Mutating a Helical Minibinder Against an HTH HxlR-Type Protein

A tyrosine projects from one helix of the target, an HTH hxlR-type domain-containing protein, offering a ring to lie against and a hydroxyl for hydrogen bonding. An 87-residue minibinder is modelled against this site. All structures here are predictions, and every verdict on binding is computed from them rather than measured.

Target sequence: MVTKVSEYGICPFATTQRVLTGKWALVIIYQLSTGTKRFNELQRLIPGITQTILTRHLRQLENDKIVERKVYAEVPPRVEYSLTEMGRKFQGVLDAIENWGLEYIEILN

Starting binder sequence: SPEQMEAILPSTLRVIGLAVEDLILFMAADRDRRRIESGKPSGGEQKRLRARIKELEGMQAVVDKEYQKDMAELERLQAQAEADANQ

This is the structural model for those sequences.
């Protein structure tokens, strides 16, 4: 009898689905694709996002190992966000969406 | 279970479509905002870009309303499936 291999916590379908259903997550990843940013920079680059929503989604992305959070001991502390290696691999998906979307928007008007 | 997946999968696909549509609209508006911030466009072009940003943000508001509704339904279905699995 073949021992069933556990897919717990590593199922690619479940992981991809969580990222792809999160509209704020997608925009955050998009904005971080151009480099490391601080919280207030991200909030300015995402019109309409509240501090509470941005905080929640950054924590979720950090827990999912898509975003890296670095805290520098200063007064007040400086916190920076960047994509992890896995987050940067998602870059190809964002590039494809952007290219398709540019063509789609031109067709719309 | 197969029954739970059959109910959840279509809801998930609708939410993904709405999230991707929102991202596409966001990217177009973000490109226009960056163009204006560059200072290169004339005053007339800036006015046109600001009008397009407003139009794109209006489309996003419509998508967002549908996204919130469909996301709430997806979360309801997932919670129901989790509750059923624990019985």
């Amino acid at each position: 009898m073949v021992t069933k291999v556990s897919e717990y916590g590593i199922c690619p379908f479940a992981t991809t689905q969580r990222v792809l259903t999160g509209k704020w997550a997608l925009v955050i990843i998009y904005q971080l694709s151009t480099g490391t940013k601080r919280f207030n920079e991200l909030q300015r680059l995402i019109p309409g996002i509240t501090q509470t929503i941005l905080t929640r989604h950054l924590r979720q992305l950090e827990n999912d190992k898509i975003v890296e959070r670095k805290v520098y001991a200063e007064v007040p502390p400086r916190v920076e966000y960047s994509l992890t290696e896995m987050g940067r691999k998602f870059q190809g998906v964002l590039d494809a969406i952007e290219n398709w979307g540019l063509e789609y928007i031109e067709i719309l008007n | 279970s197969p029954e739970q997946m059959e109910a959840i999968l279509p809801s998930t696909l609708r939410v993904i479509g709405l999230a991707v549509e929102d991202l596409i609209l966001f990217m177009a508006a973000d490109r226009d905002r960056r163009r204006i911030e560059s200072g290169k466009p004339s005053g007339g072009e800036q006015k046109r870009l600001r009008a397009r940003i407003k139009e794109l943000e209006g489309m996003q508001a419509v998508v967002d309303k549908e996204y919130q509704k469909d996301m709430a339904e997806l979360e309801r279905l997932q919670a129901q499936a989790e509750a059923d699995a624990n019985q």

The binder's first helix runs across this tyrosine, target Y30, and its neighbours, while its second helix approaches target T21 and K23. Each round mutates the best binder so far, the incumbent, and is judged against it.

1. Y67N replaces a tyrosine on the binder's second helix that hydrogen-bonds to the backbone of target T21 and K23 and lies against K23. According to the structural model, Y67N greatly decreases binding. No reliable pose emerges, so new contacts cannot be assigned. Asparagine can form hydrogen bonds, but it probably lacks the reach and the broad ring that suit this spot. The starting design remains the incumbent.

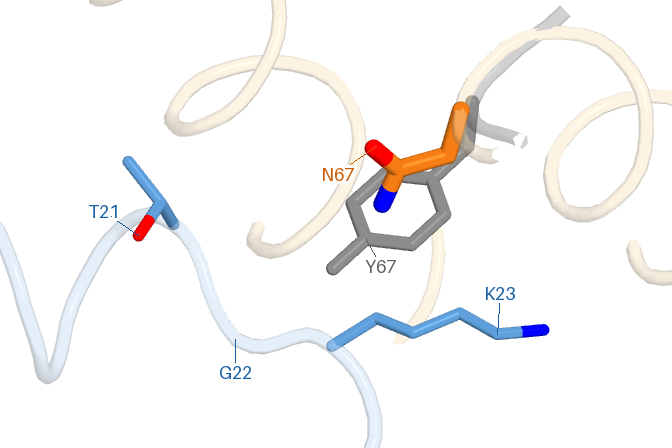
Y67N, laid onto the earlier design's pose, is shown with the old side chain in gray, the new one in orange and target T21, G22 and K23 in blue. The close-ups each come from a single predicted structure, whose polar contacts are dashed; the description keeps to bonds found in a majority of the models.

2. L23N changes a first-helix leucine that nestles against target L26, V27 and I97. Predicted binding goes down sharply, and the mutation is discarded. The model again cannot place the binder with confidence. Asparagine is close to leucine in size, so polarity is the likely problem: these hydrocarbon side chains offer an amide no hydrogen-bonding partner.

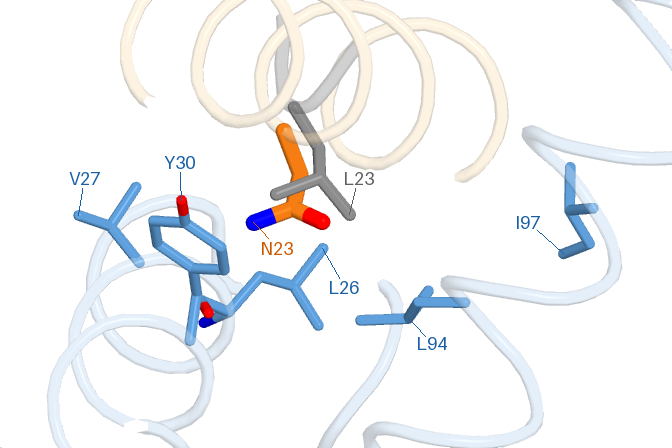
L23N is shown with target L26, V27, Y30, L94 and I97.

3. M27W alters a first-helix methionine that rests against target Y30 and E98. In the prediction, M27W appears highly detrimental to binding and is dropped. Without a dependable pose the cause is uncertain, but a rigid indole may not fit where a slender, flexible chain does.

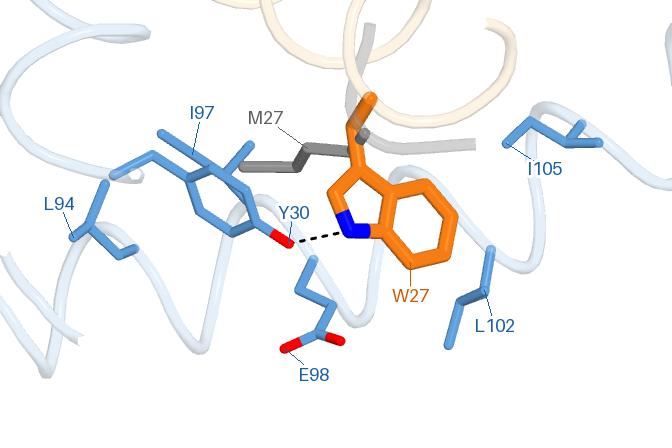
M27W is shown with target Y30, L94, I97, E98, L102 and I105.

4. V20I and E57Q come together. Binder V20, on the first helix, grazes target L26 and I97, while E57, on the second, has no lasting contact. Carrying both, the binder is expected to attach about as firmly as before. I20 settles against target I97, and Q57 stays clear of the target. The added carbon seems to be accommodated without evident benefit, and the incumbent stands.

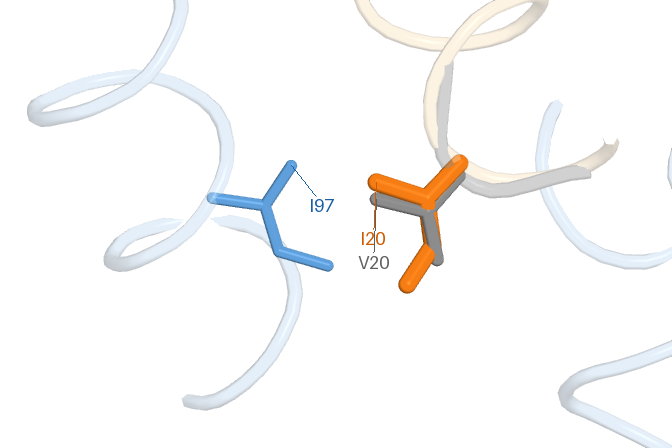
V20I is shown with target I97.

5. S11A and D22F both fall on the first helix, where S11 makes no regular contact and D22 only brushes target K23 and V27. Per the model, the pair probably boosts affinity. A11 remains out of contact, but F22 lies against target K23, W24 and V27. A phenyl ring can plausibly cover the lysine's hydrocarbon stem and the adjacent nonpolar surface better than aspartate can, though alanine may also help by favoring the helix. Both mutations enter the incumbent.

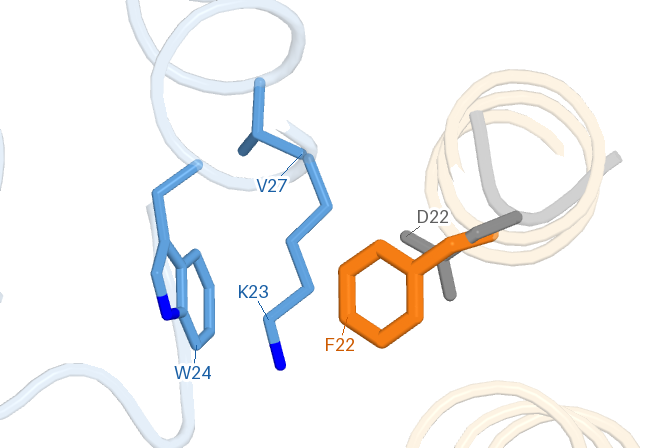
D22F is shown with target K23, W24 and V27.

6. I24G removes a first-helix side chain resting on target I97, and Y67D replaces the tyrosine bonded to the backbone of target T21 and K23. When both are introduced, the modelled complex is much weaker. G24 has no steady contact, D67 merely skims K23, and binder M27 and R31 both lose target E98. Lost packing, glycine's flexibility and the missing hydrogen bonds could all contribute. Neither mutation is kept.

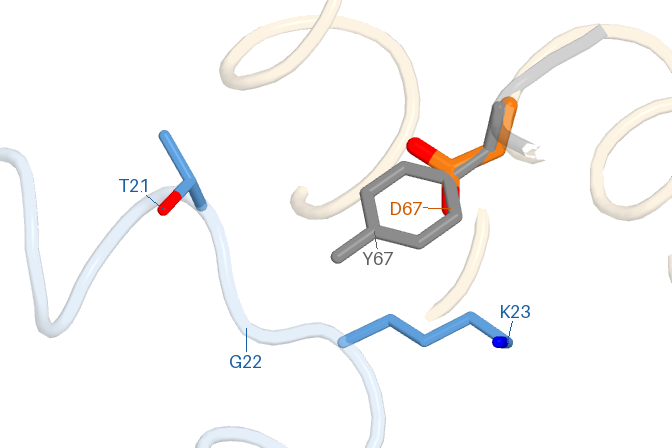
Y67D is shown with target T21, G22 and K23.

7. L9M changes a leucine early in the first helix that has no persistent contact with the target. According to the structural model, L9M leaves binding essentially unaffected. M9 is no more engaged, although binder M5 now meets target V2. A conservative exchange outside the main interface would be expected to matter little, and the incumbent is retained.

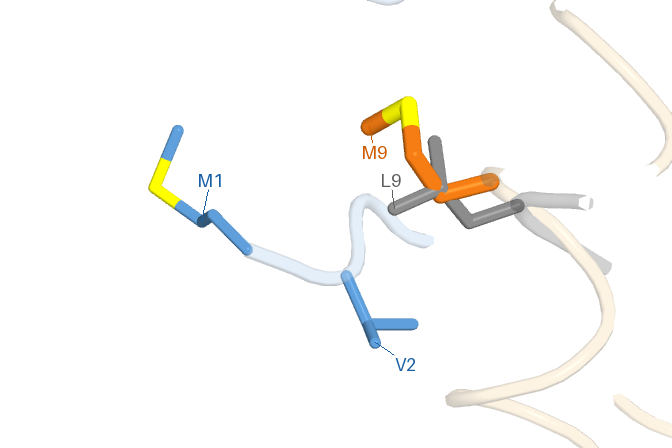
L9M is shown with target M1 and V2.

8. A19M and V20A alter first-helix neighbours, A19 sitting against target T21 and K23, and V20 against I97. Predicted binding goes down steeply, so the pair is rejected. M19 reaches target L20 and L26 instead, and A20 only grazes L26. Binder V15 and I16 lose their usual partners and meet target Q17 and F13, respectively. The larger methionine may displace this stretch of helix, though the loss of valine's packing could share the blame.

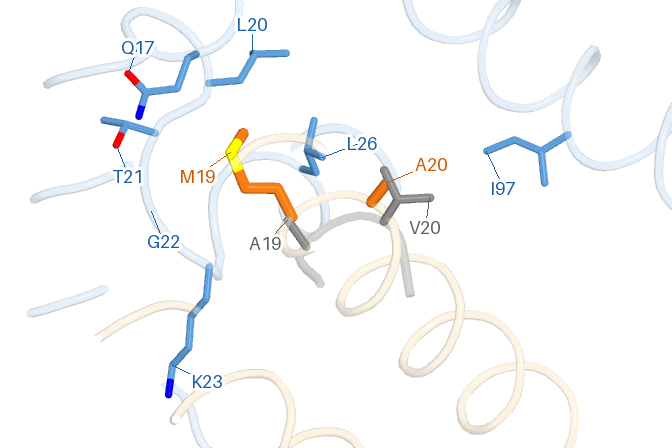
A19M and V20A are shown with target Q17, L20, T21, G22, K23, L26 and I97.

9. F22M and L23I change the middle of the first helix, where F22 covers target K23, W24 and V27, and L23 meets L26, V27 and Y30. Together they appear strongly detrimental to modelled binding and are set aside. I23 keeps leucine's partners, but M22 retains only target K23, and binder A19 loses that lysine. The missing ring is the more visible cause, although isoleucine's different branching cannot be excluded.

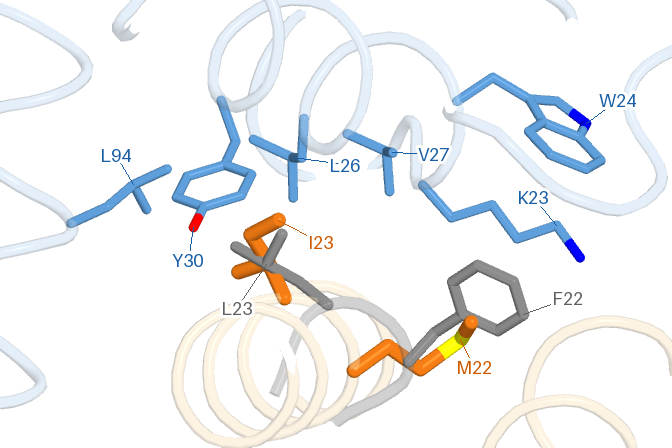
L23I and F22M are shown with target K23, W24, L26, V27, Y30 and L94.

10. F22H and Y67R replace two aromatic residues around target K23: F22 also touches W24 and V27, and Y67 bonds to the backbone of T21 and K23. Carrying both, the binder is predicted to attach far less firmly. H22 loses V27, R67 keeps only the backbone bond to T21 while still touching K23, and binder V15 and I16 leave target T21. Histidine may be too polar here, and arginine brings positive charge beside a lysine. The incumbent is unchanged.

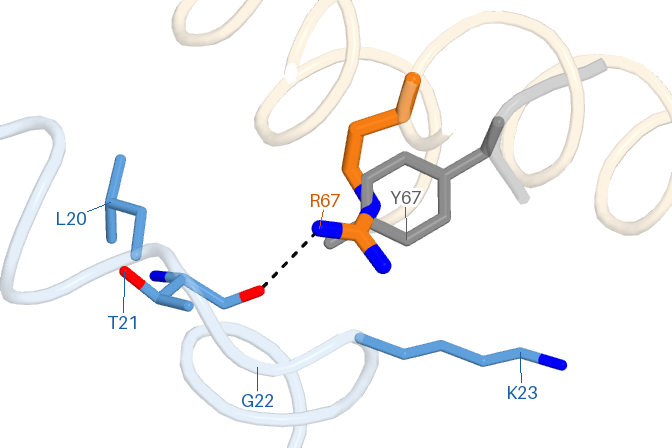
Y67R is shown with target L20, T21, G22 and K23.

11. T12I and F26Y lie on the first helix, T12 against target Q17 and F26 among V27, Y30, I46 and P47. Per the model, the pair probably lowers affinity, and it is not adopted. I12 still touches Q17. Y26 gains hydrogen bonds to target Q31 and the L45 backbone but gives up I46 and P47. The new bonds may not repay the lost packing against that loop, though T12I is not tested alone.

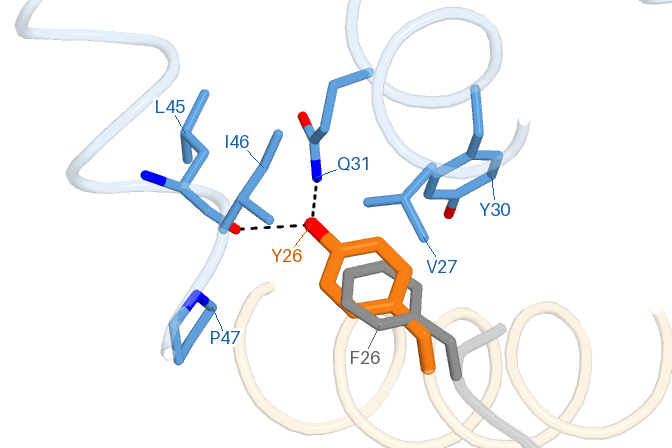
F26Y is shown with target V27, Y30, Q31, L45, I46 and P47.

12. F22Y and L23V revisit the binder's ring on target K23, W24 and V27 and its leucine on L26, V27 and Y30. When they are introduced, the predicted complex is about as tight as before. Y22 keeps K23 and V27 but not W24, while V23 trades Y30 for L94. Binder L13 and I16 also pick up target F13. An aromatic ring beside a nonpolar side chain seems to suffice even as individual contacts change. The incumbent stays.

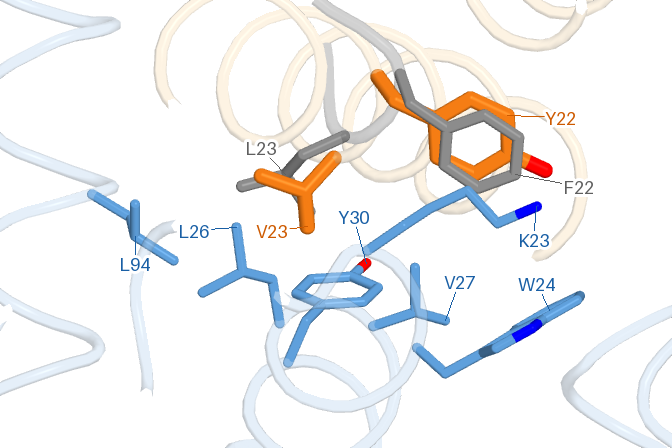
L23V and F22Y are shown with target K23, W24, L26, V27, Y30 and L94.

13. A19N replaces the first-helix alanine against target T21 and K23, and M71Q a second-helix methionine that skims T21. According to the structural model, the pair decreases binding. N19 hydrogen-bonds to the backbone of target L20 and T21 and still touches K23, while Q71 remains marginal. As in round 8, a larger residue at 19 accompanies a loss, suggesting limited room, though neither round isolates it. Both mutations are dropped.

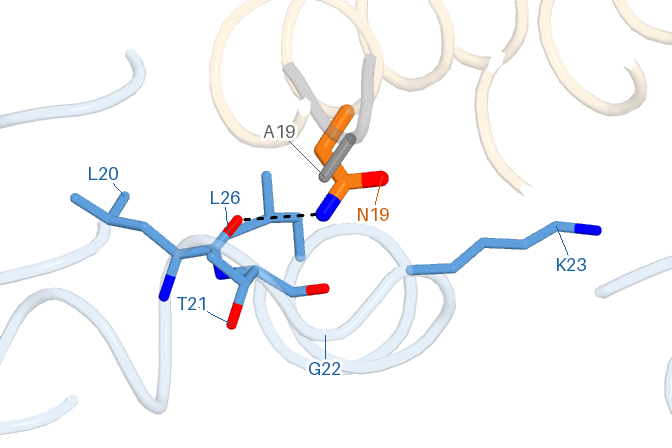
A19N is shown with target L20, T21, G22, K23 and L26.

14. D32L changes a first-helix aspartate with no sustained target contact. Predicted binding goes up, and D32L joins the incumbent. L32 does not engage the target either, but binder L23 gains target I97, L25 gains I105 and R31 gains L102. The effect therefore seems indirect. Leucine favors helices more than aspartate does and may steady this segment so that its neighbours sit better.

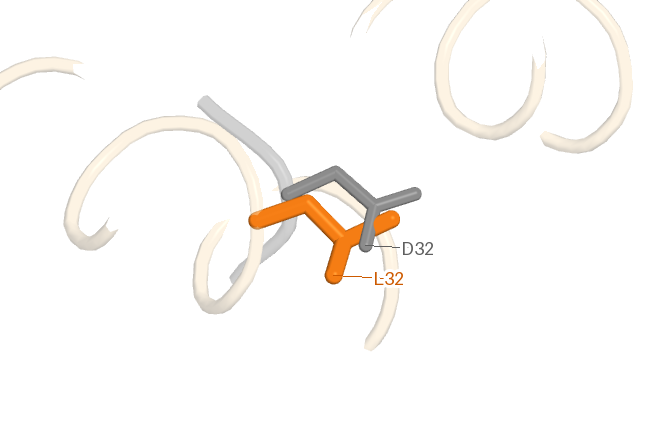
D32L is shown with no target residue close enough to be drawn.

15. F22E replaces the ring on target K23, W24 and V27, and E55A a second-helix glutamate that brushes target N109. The combination appears detrimental to predicted binding and is discarded. E22 forms a salt bridge with K23 but loses W24 and V27, and A55 makes no regular contact. Echoing round 5, covering this patch seems worth more than matching the lysine's charge, although E55A may contribute.

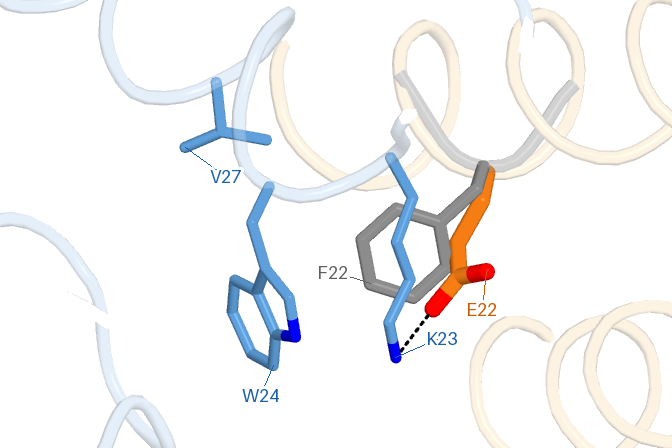
F22E is shown with target K23, W24 and V27.

16. E37K reverses the charge of a first-helix glutamate that forms a salt bridge with target R44. Carrying E37K, the binder is expected to attach with roughly equal firmness. K37 has no lasting contact, while binder M27 gains target L94. The bridge is probably worth little, as is common for ion pairs exposed to water. The incumbent keeps E37.

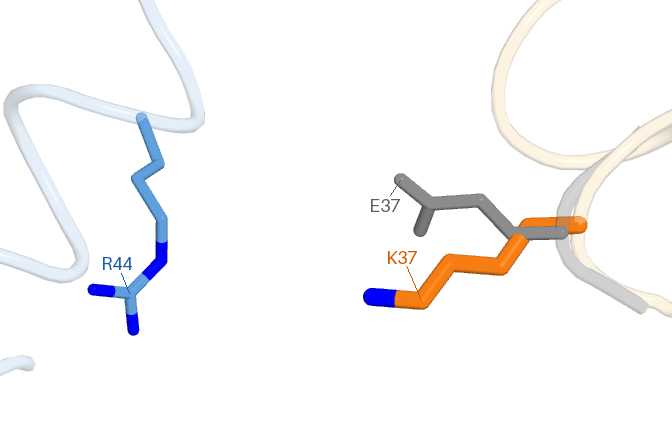
E37K is shown with target R44.

17. V15A shortens a first-helix valine resting on target T21, and R52K replaces a second-helix arginine hydrogen-bonded to target N109. Per the model, the pair probably lowers affinity. A15 only grazes T21, and K52 loses the bond. Further away, binder L23 exchanges target I97 for L94, and I24 loses G101 and I105. Either shortened side chain might loosen the helix's seating, and neither is carried forward.

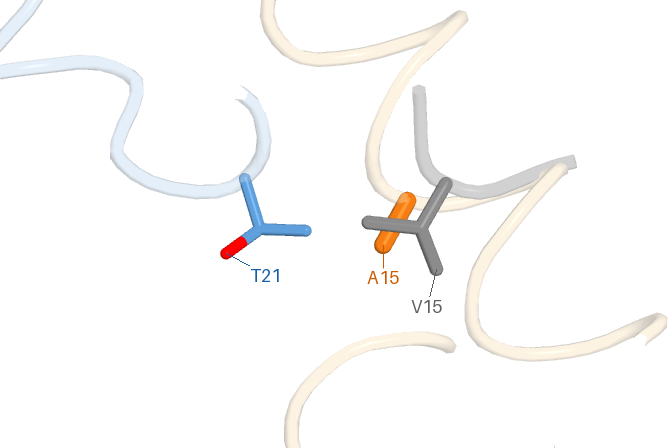
V15A is shown with target T21.

18. I16N changes a first-helix isoleucine against target L20 and T21, and Y67E the tyrosine bonded to the backbone of T21 and K23. When both are introduced, the computed complex is far weaker, and the incumbent holds. The pose shifts: N16 hydrogen-bonds to target Q17 and T21, E67 only skims G22 and K23, and binder T12, V15 and A19 lose contacts. The new bonds apparently cannot make up for the lost fit, though replacing Y67 might explain the decline alone.

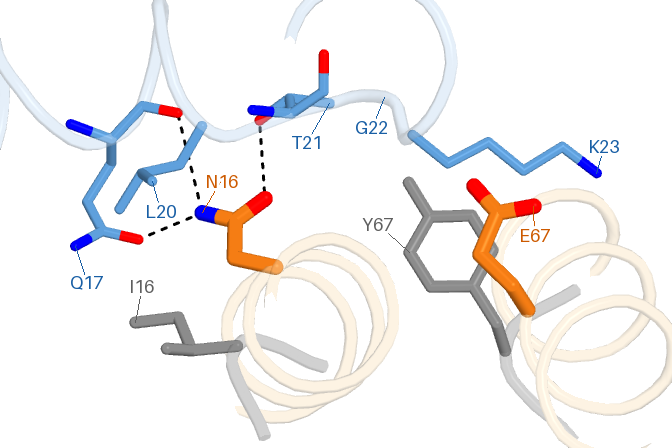
I16N and Y67E are shown with target Q17, L20, T21, G22 and K23.

19. A28W enlarges a first-helix alanine that lightly touches target L102 and I105. According to the structural model, A28W decreases binding, and it is rejected. W28 merely brushes L102, while binder L23 loses target I97 and I24 loses G101 and I105. The indole may wedge the helices apart while gaining little contact itself.

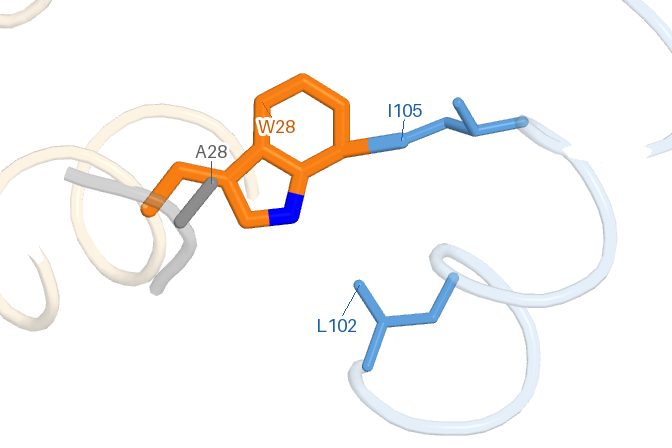
A28W is shown with target L102 and I105.

The best design overall is the incumbent from round 14, carrying S11A, D22F and D32L. Its modelled interface is confident, and it is predicted to bind far better than the starting design.

Final binder sequence: SPEQMEAILPATLRVIGLAVEFLILFMAADRLRRRIESGKPSGGEQKRLRARIKELEGMQAVVDKEYQKDMAELERLQAQAEADANQ

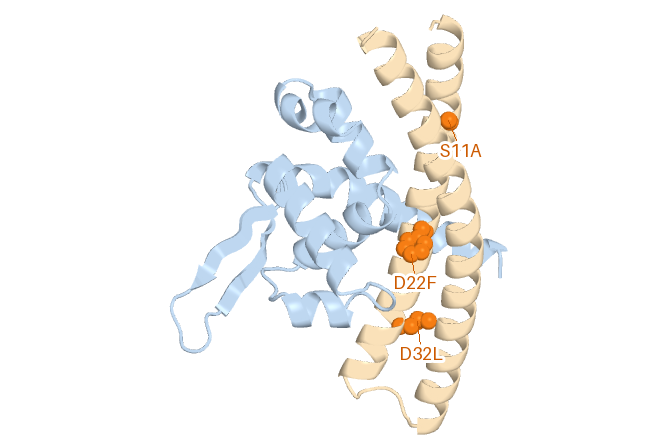
The whole final complex is shown with the target in pale blue, the binder in pale orange and the side chains that differ from the start as orange spheres.

For this target, the predictions favor a closely seated helix with a largely nonpolar face. Binder position 22 does best with phenylalanine, or possibly tyrosine, over target K23 and V27. Position 23 needs a nonpolar side chain against target L26 and V27: leucine suits it, and valine is tolerated alongside Y22. Flexible M27 fits beside target Y30 and E98. On the second helix, Y67 supplies a ring against target K23 and hydrogen bonds to the nearby backbone, and every variant lacking it is predicted to bind far worse.

Evidence from paired mutations also favors keeping binder V15, I16 and a small A19 near target T21, I24 against I97, and F26 against the I46 and P47 loop. Leucine at binder position 32 seems to help indirectly, whereas the E37 salt bridge appears dispensable. The predictions disfavor tryptophan at 27 or 28, larger residues at 19, and trading nonpolar contact for a new hydrogen bond or salt bridge.